Mutations in a minibinder against LolB

The target was the outer-membrane lipoprotein LolB from Pectobacterium carotovorum subsp. carotovorum.

Target sequence: CSVHQPTQTGKSPISPEWQQHQQKVQQLSQYQTRGAFAYISDSKRVSANFFWQDTPPQRYRLLLTNPLGSTELELRAQPDGVQITDNQGKRYVGKDAEYMIQQLTGMAIPLNNLRQWILGIPGDATEFTLDERYLLKTVTYRQGNQNWNVSYQSYNTELTPPLPTSLELVQGEQRIKLKMNNWMVK

Starting minibinder sequence: SLEELKKFYKSDKFKKLLEKIGFEGEEEIEKYMKFFQENPEEGAKKLKEILDMWFDEEEIERLFQ

Structure prediction before any mutation:
């Protein structure tokens, strides 16, 4: 994989600026964002809007709406389980959010890692690069059957800490694009 | 113009565009087309956001030639 070889185009992960940035992001006790979502594969194309609300470590909410504002799916994850409500109001309960989303929508979305990647933090990934601003530029994640490549296109640098506004995840023929139009953090 | 937007939202070209960018089902597509017709300015803002996700600037210009 091309990401195993080091590049010299960005800043070093051992830099104090990157370490300080990670600490500021990790201190966020609550955050929410909203924006546009696209899922692309050989057999499926989905456009949606999303609202993401997270109270780490074990609580988050994902609302997927069609671009006209109607709810397509609402997911709530809590320590005791996951609940999904579909666009007809039917409720599904389980323990594995990623599996449930895939069964209901056909989309393979890496929700557990996305909780970190949406903030511009590599999480459990050890292969990543930084840009000239000491912000996450790429992530390569390989565990089990998952092999994601993540790239960041833009950040809102007026926020403290700066947070991503656009990223893309690729696994084989699957591509997920996210654009965050607004952030609210605590 | 507003009248030009409303005419576009009724067109087969717009219907095919919606299919291309991940809207599925004839009934769902007609529902979306009606929304854009009834809310042309809000619809234009939403459509621009969606198109920016799927296409670059040159591709968007080609869609509206």
């Amino acid at each position: 994989c091309s990401v195993h070889q080091p590049t010299q185009t960005g800043k070093s992960p051992i830099s104090p600026e990157w370490q300080q940035h990670q600490q500021k992001v990790q201190q966020l006790s609550q955050y929410q964002t909203r924006g546009a979502f696209a899922y692309i594969s050989d057999s499926k194309r989905v456009s949606a809007n999303f609202f993401w609300q997270d109270t780490p470590p074990q609580r988050y909410r994902l609302l997927l709406t069609n671009p006209l504002g109607s709810t397509e799916l609402e997911l709530r994850a809590q320590p005791d389980g996951v609940q999904i409500t579909d666009n007809q109001g039917k409720r599904y309960v389980g323990k594995d959010a990623e599996y449930m989303i895939q069964q209901l929508t056909g989309m393979a979305i890496p929700l557990n890692n996305l909780r970190q990647w949406i903030l511009g933090i590599p999480g459990d990934a050890t292969e990543f690069t930084l840009d000239e601003r000491y912000l996450l530029k790429t992530v390569t994640y390989r565990q089990g059957n998952q092999n994601w490549n993540v790239s960041y296109q833009s950040y809102n640098t007026e926020l403290t800490p700066p947070l991503p506004t656009s990223l893309e995840l690729v696994q084989g023929e699957q591509r997920i694009k996210l654009k965050m139009n607004n952030w609210m953090v605590k | 113009s507003l009248e030009e937007l409303k005419k576009f939202y009724k067109s087969d070209k717009f219907k095919k565009l919606l299919e291309k960018i991940g809207f599925e089902g004839e009934e769902e597509i007609e529902k979306y087309m009606k929304f854009f017709q009834e809310n042309p300015e809000e619809g234009a803002k939403k459509l621009k956001e969606i198109l920016d996700m799927w296409f670059d600037e040159e591709e968007i210009e080609r869609l509206f030639q």

All structures and binding outcomes described here were computed, not measured.

Variant 1 carried Tyr32Thr, in binder helix 3. The starting design, which served as the reference, had no reliable placement on LolB, so Tyr32 had no assignable partners. Predicted affinity stayed about the same. Trading the aromatic ring for a small polar side chain left the placement just as uncertain, and the mutation was not kept.

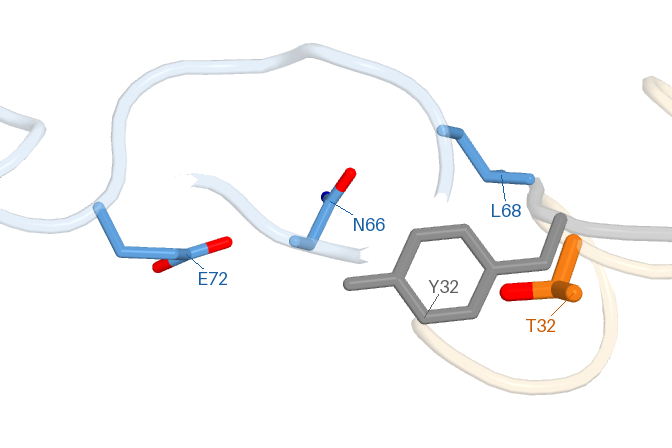
Binder mutation Tyr32Thr, with the old side chain in gray, the new one in orange, and target Asn66, Leu68 and Glu72 in blue. In every panel, a dashed line is a polar contact in that particular model; the text follows the consensus of the predictions, so the two can differ.

Variant 2 made Phe35Ile in the same helix, where the contacts of Phe35 were likewise unknown. It was a poorer predicted binder and was dropped. The isoleucine variant had no dependable binding mode either, so contacts could not explain the decline.

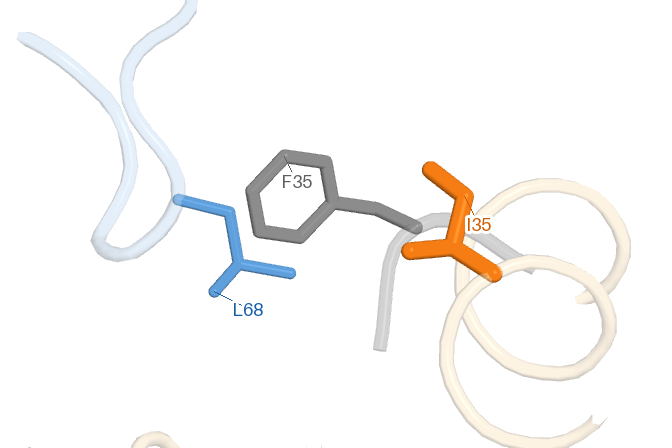
Binder mutation Phe35Ile beside target Leu68.

Variant 3 combined Phe23His in a loop, Phe35Leu in helix 3 and Lys46Ile in helix 4, all at positions without established partners. It ranked worse and was discarded. Its position on LolB remained unresolved, and the loss could not be traced to any one mutation.

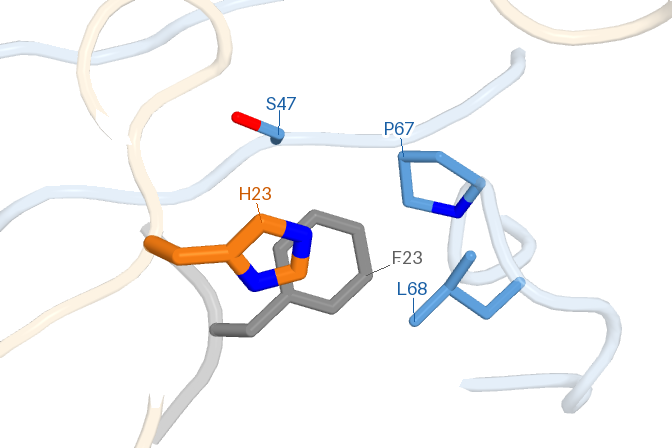
Binder mutation Phe23His with target Ser47, Pro67 and Leu68.

Variant 4 paired Ile29Leu in helix 3 with Glu49Phe in helix 4, again with no trustworthy contacts for the old residues. Predicted affinity fell slightly. Reshaping one aliphatic side chain and exchanging a charge for a ring produced no defined interface, and neither mutation was retained.

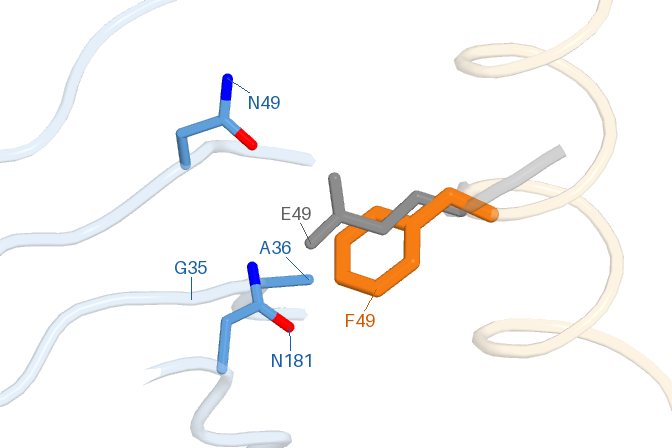
Binder mutation Glu49Phe with target Gly35, Ala36, Asn49 and Asn181.

Variant 5 introduced Phe23Tyr, Ile29Val and, in helix 4, Trp54Asn. What the old residues touched was undetermined. The variant ranked about level with the reference. It still had no clear docking site, and the starting design stayed in place.

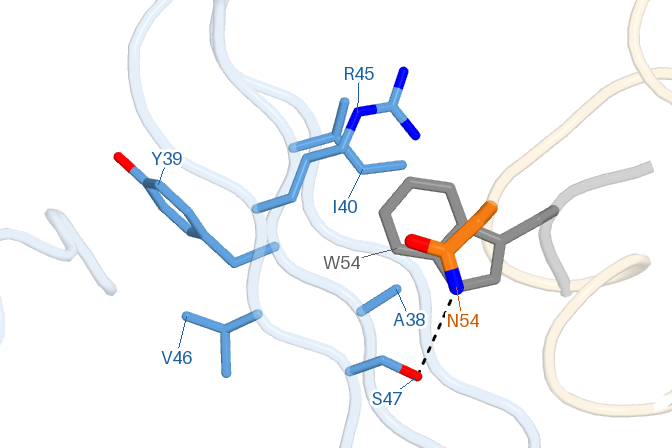
Binder mutation Trp54Asn near target Ile40, Arg45 and Ser47.

Variant 6 carried Lys20Tyr and Ile21His in helix 2 and Met53Trp in helix 4, replacing residues whose partners were also unknown. Predicted affinity fell, and the set was rejected. The added rings brought no credible placement from which to infer a cause.

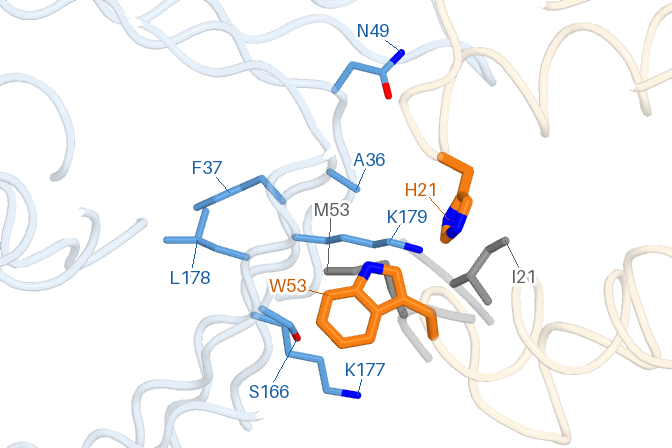
Binder mutations Met53Trp and Ile21His, with target residues including Ala36, Phe37, Lys177 and Lys179.

Variant 7 joined Trp54Leu in helix 4 with Phe55Tyr in the following loop. Neither original aromatic had assignable contacts. This was a better predicted binder, and it became the reference. The binder now took up a defined position, with Leu54 resting against target Ile40, Arg45 and Ser47 and forming a backbone hydrogen bond to Arg45, while Tyr55 lay against the same arginine. The smaller leucine may have let the backbone approach the target strand, and a tyrosine ring generally suits an arginine neighbour, but the two contributions were not separated.

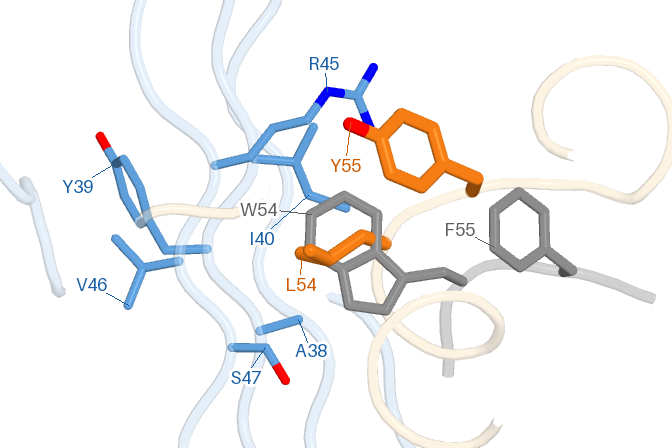
Binder mutations Trp54Leu and Phe55Tyr near target Ile40, Arg45, Val46 and Ser47.

Variant 8 made Phe35Ala, removing a ring that leaned on target Leu68. The modelled interaction was essentially unchanged, and Phe35 was retained. Alanine still reached Leu68, while binder Lys46 gained contact with target Pro67 and binder Asp52 gained a backbone hydrogen bond to target Lys177. Either the ring contributed little or these adjustments offset its loss.

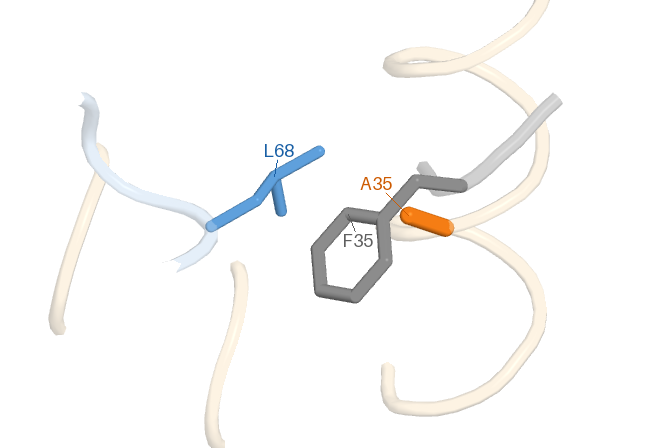
Binder mutation Phe35Ala beside target Leu68.

Variant 9 combined Gly22Ala, at a loop residue that grazed target Arg45, with Glu28Gln, at a helix 3 residue without a consistent partner. Predicted affinity hardly moved, so neither was kept. Ala22 made no lasting contact, and Gln28 only brushed target Asn66. Binder Phe23 left target Pro67 for Val46 and Glu72, and binder Leu54 also picked up Val46. The rearrangement apparently exchanged contacts of similar worth.

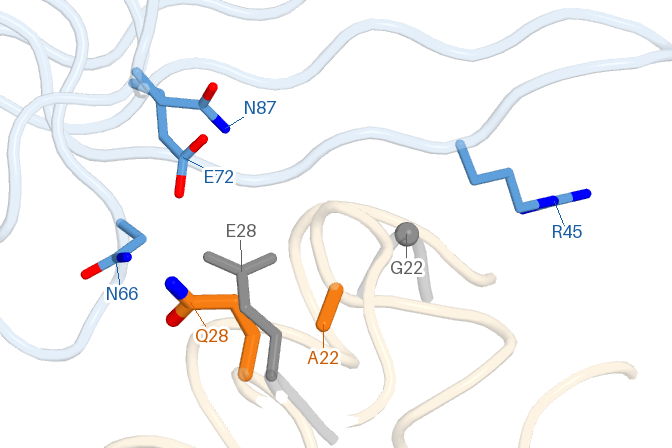
Binder mutations Glu28Gln and Gly22Ala with target Arg45, Asn66, Glu72 and Asn87.

Variant 10 carried Ile21Met alone. The isoleucine, in helix 2, had made glancing contact with target Arg45, Val46 and Ser47. The modelled interface improved, and this variant became the reference. Met21 merely skimmed Arg45, so its direct contacts did not explain the gain. Elsewhere, binder Tyr32 gave up its hydrogen bond and packing with target Asn66 and settled against Pro67. The flexible, unbranched methionine may have let the helices seat differently, allowing a favorable pairing of aromatic ring and proline.

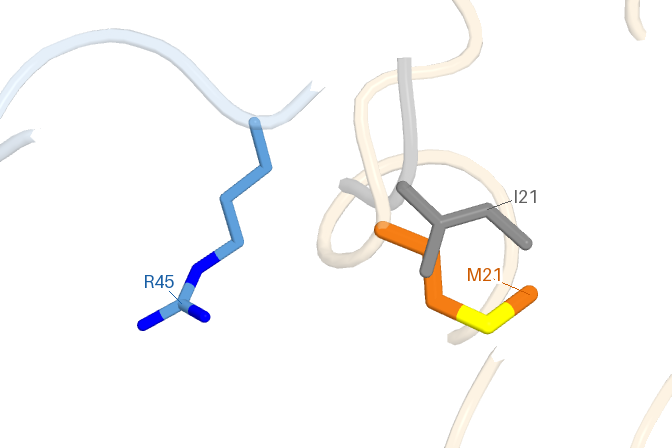
Binder mutation Ile21Met beside target Arg45.

Variant 11 introduced Glu27Asp in helix 3 with Glu61Arg and Phe64Leu in helix 5. None of the old residues touched LolB consistently. Predicted affinity rose slightly, and all three mutations passed into the reference. The new residues also stayed off the target, leaving the small gain unexplained by contacts. An indirect effect on charge balance or helix packing was possible.

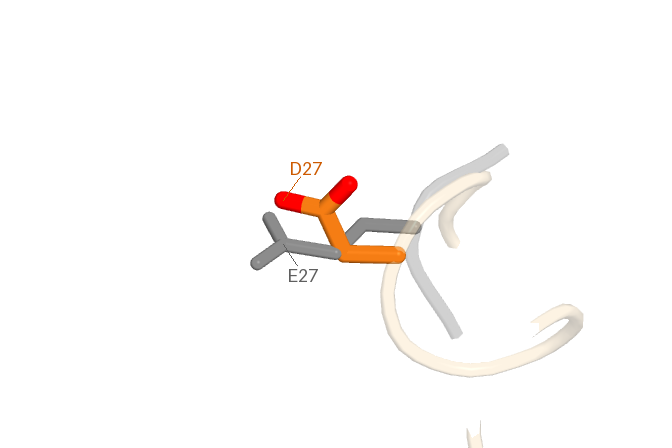
Binder mutation Glu27Asp, with no target residue near enough to be drawn.

Variant 12 paired Met21Glu with Tyr32Gln. Met21 had lightly touched target Arg45, and Tyr32 had covered target Pro67 and Leu68. The variant ranked far worse and was discarded. It could no longer be placed reliably on LolB. Glutamine probably made a poor substitute for a ring against that nonpolar loop, and a charge at position 21 may have disturbed the binder's own packing. Either or both could have been responsible.

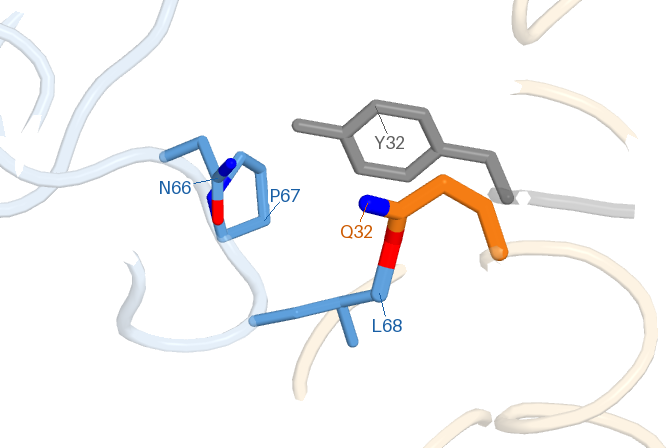
Binder mutation Tyr32Gln with target Asn66, Pro67 and Leu68.

Variant 13 combined Lys20Asp, Phe23Tyr and Leu54Trp. Lys20 had grazed target Arg45, Phe23 had rested on target Pro67, and Leu54 had sat against target Ile40 and Ser47 with its backbone hydrogen bond to Arg45. Predicted affinity fell sharply, and the reference stood. The defined binding mode disappeared. Its loss on restoring tryptophan fitted the idea that position 54 had limited room, although the charge reversal at 20 and the added hydroxyl at 23 could also have contributed.

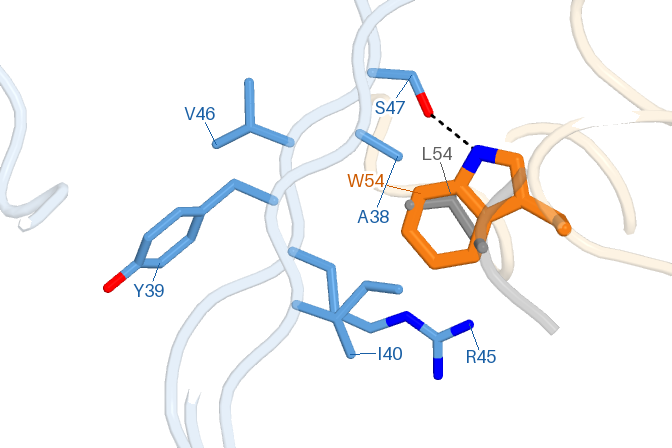
Binder mutation Leu54Trp near target Ile40, Arg45 and Ser47.

Variant 14 carried Glu38Asn in helix 3 and Glu49Phe in helix 4, replacing two glutamates that had no persistent target contact. The modelled interaction got weaker, and both mutations were dropped. Asn38 stayed clear of LolB, while Phe49 reached target Ala36. However, contacts were lost between binder Lys31 and target Leu68, binder Tyr32 and target Pro67, and binder Met53 and target Lys177. The new ring may have nudged the binder away from more useful packing, though its effect was not isolated.

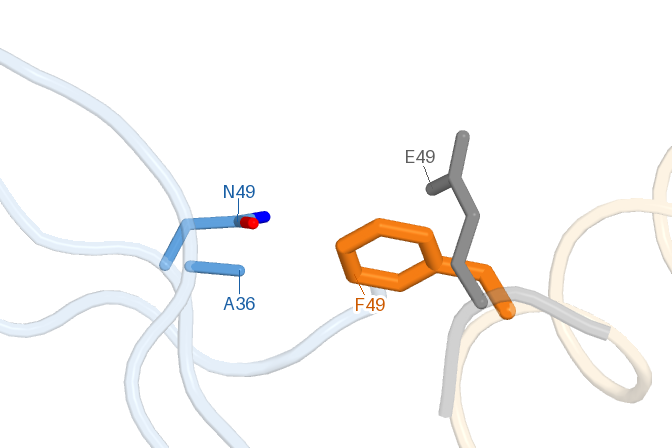
Binder mutation Glu49Phe with target Ala36 and Asn49.

The best design overall was variant 11, carrying Ile21Met, Glu27Asp, Trp54Leu, Phe55Tyr, Glu61Arg and Phe64Leu. It ranked far better than the starting design, and its interface was predicted with moderate confidence.

Final sequence: SLEELKKFYKSDKFKKLLEKMGFEGEDEIEKYMKFFQENPEEGAKKLKEILDMLYDEEEIRRLLQ

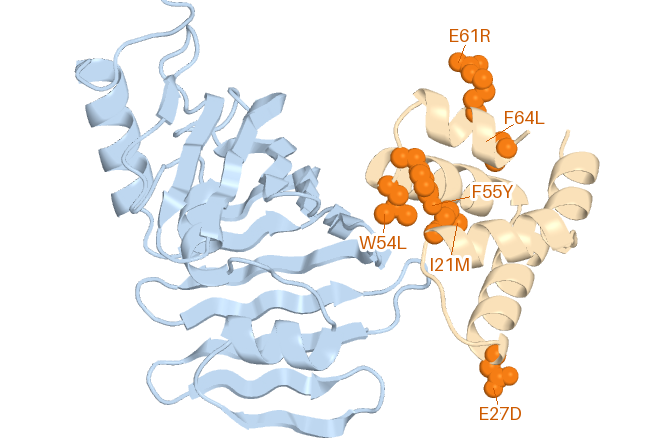
The whole final complex, with LolB in pale blue, the binder in pale orange and the side chains that differ from the start as orange spheres.

The predictions favored a binder that engaged both the strands of LolB and its Pro67–Leu68 loop. On the strands, binder Met53 spread a long, flexible side chain over target Ala36, Phe37, Ala38, Lys177 and Lys179. Next to it, the preferred pair was a medium-sized aliphatic residue at binder position 54, against target Ile40 and Ser47, and a tyrosine at 55, against target Arg45. Backbone hydrogen bonds linked binder Asp52 and Met53 to target Lys177, and binder Leu54 to target Arg45, suggesting a need for side chains that permit a close approach.

At the loop, the models favored largely nonpolar cover. Binder Phe23, Tyr32 and Ile50 met target Pro67, binder Lys31, Tyr32 and Phe35 met target Leu68, and binder Lys46 hydrogen-bonded to the Pro67 backbone. Binder position 35 tolerated alanine, and methionine was preferred to isoleucine at 21 despite making little direct contact.

The changes to avoid were inferred from combined mutations, so each remained uncertain on its own. The predictions disfavored polar replacements at binder positions 21 and 32 together, tryptophan at 54 alongside changes at 20 and 23, and the sets containing phenylalanine at 49, where a new contact could come at the expense of established ones.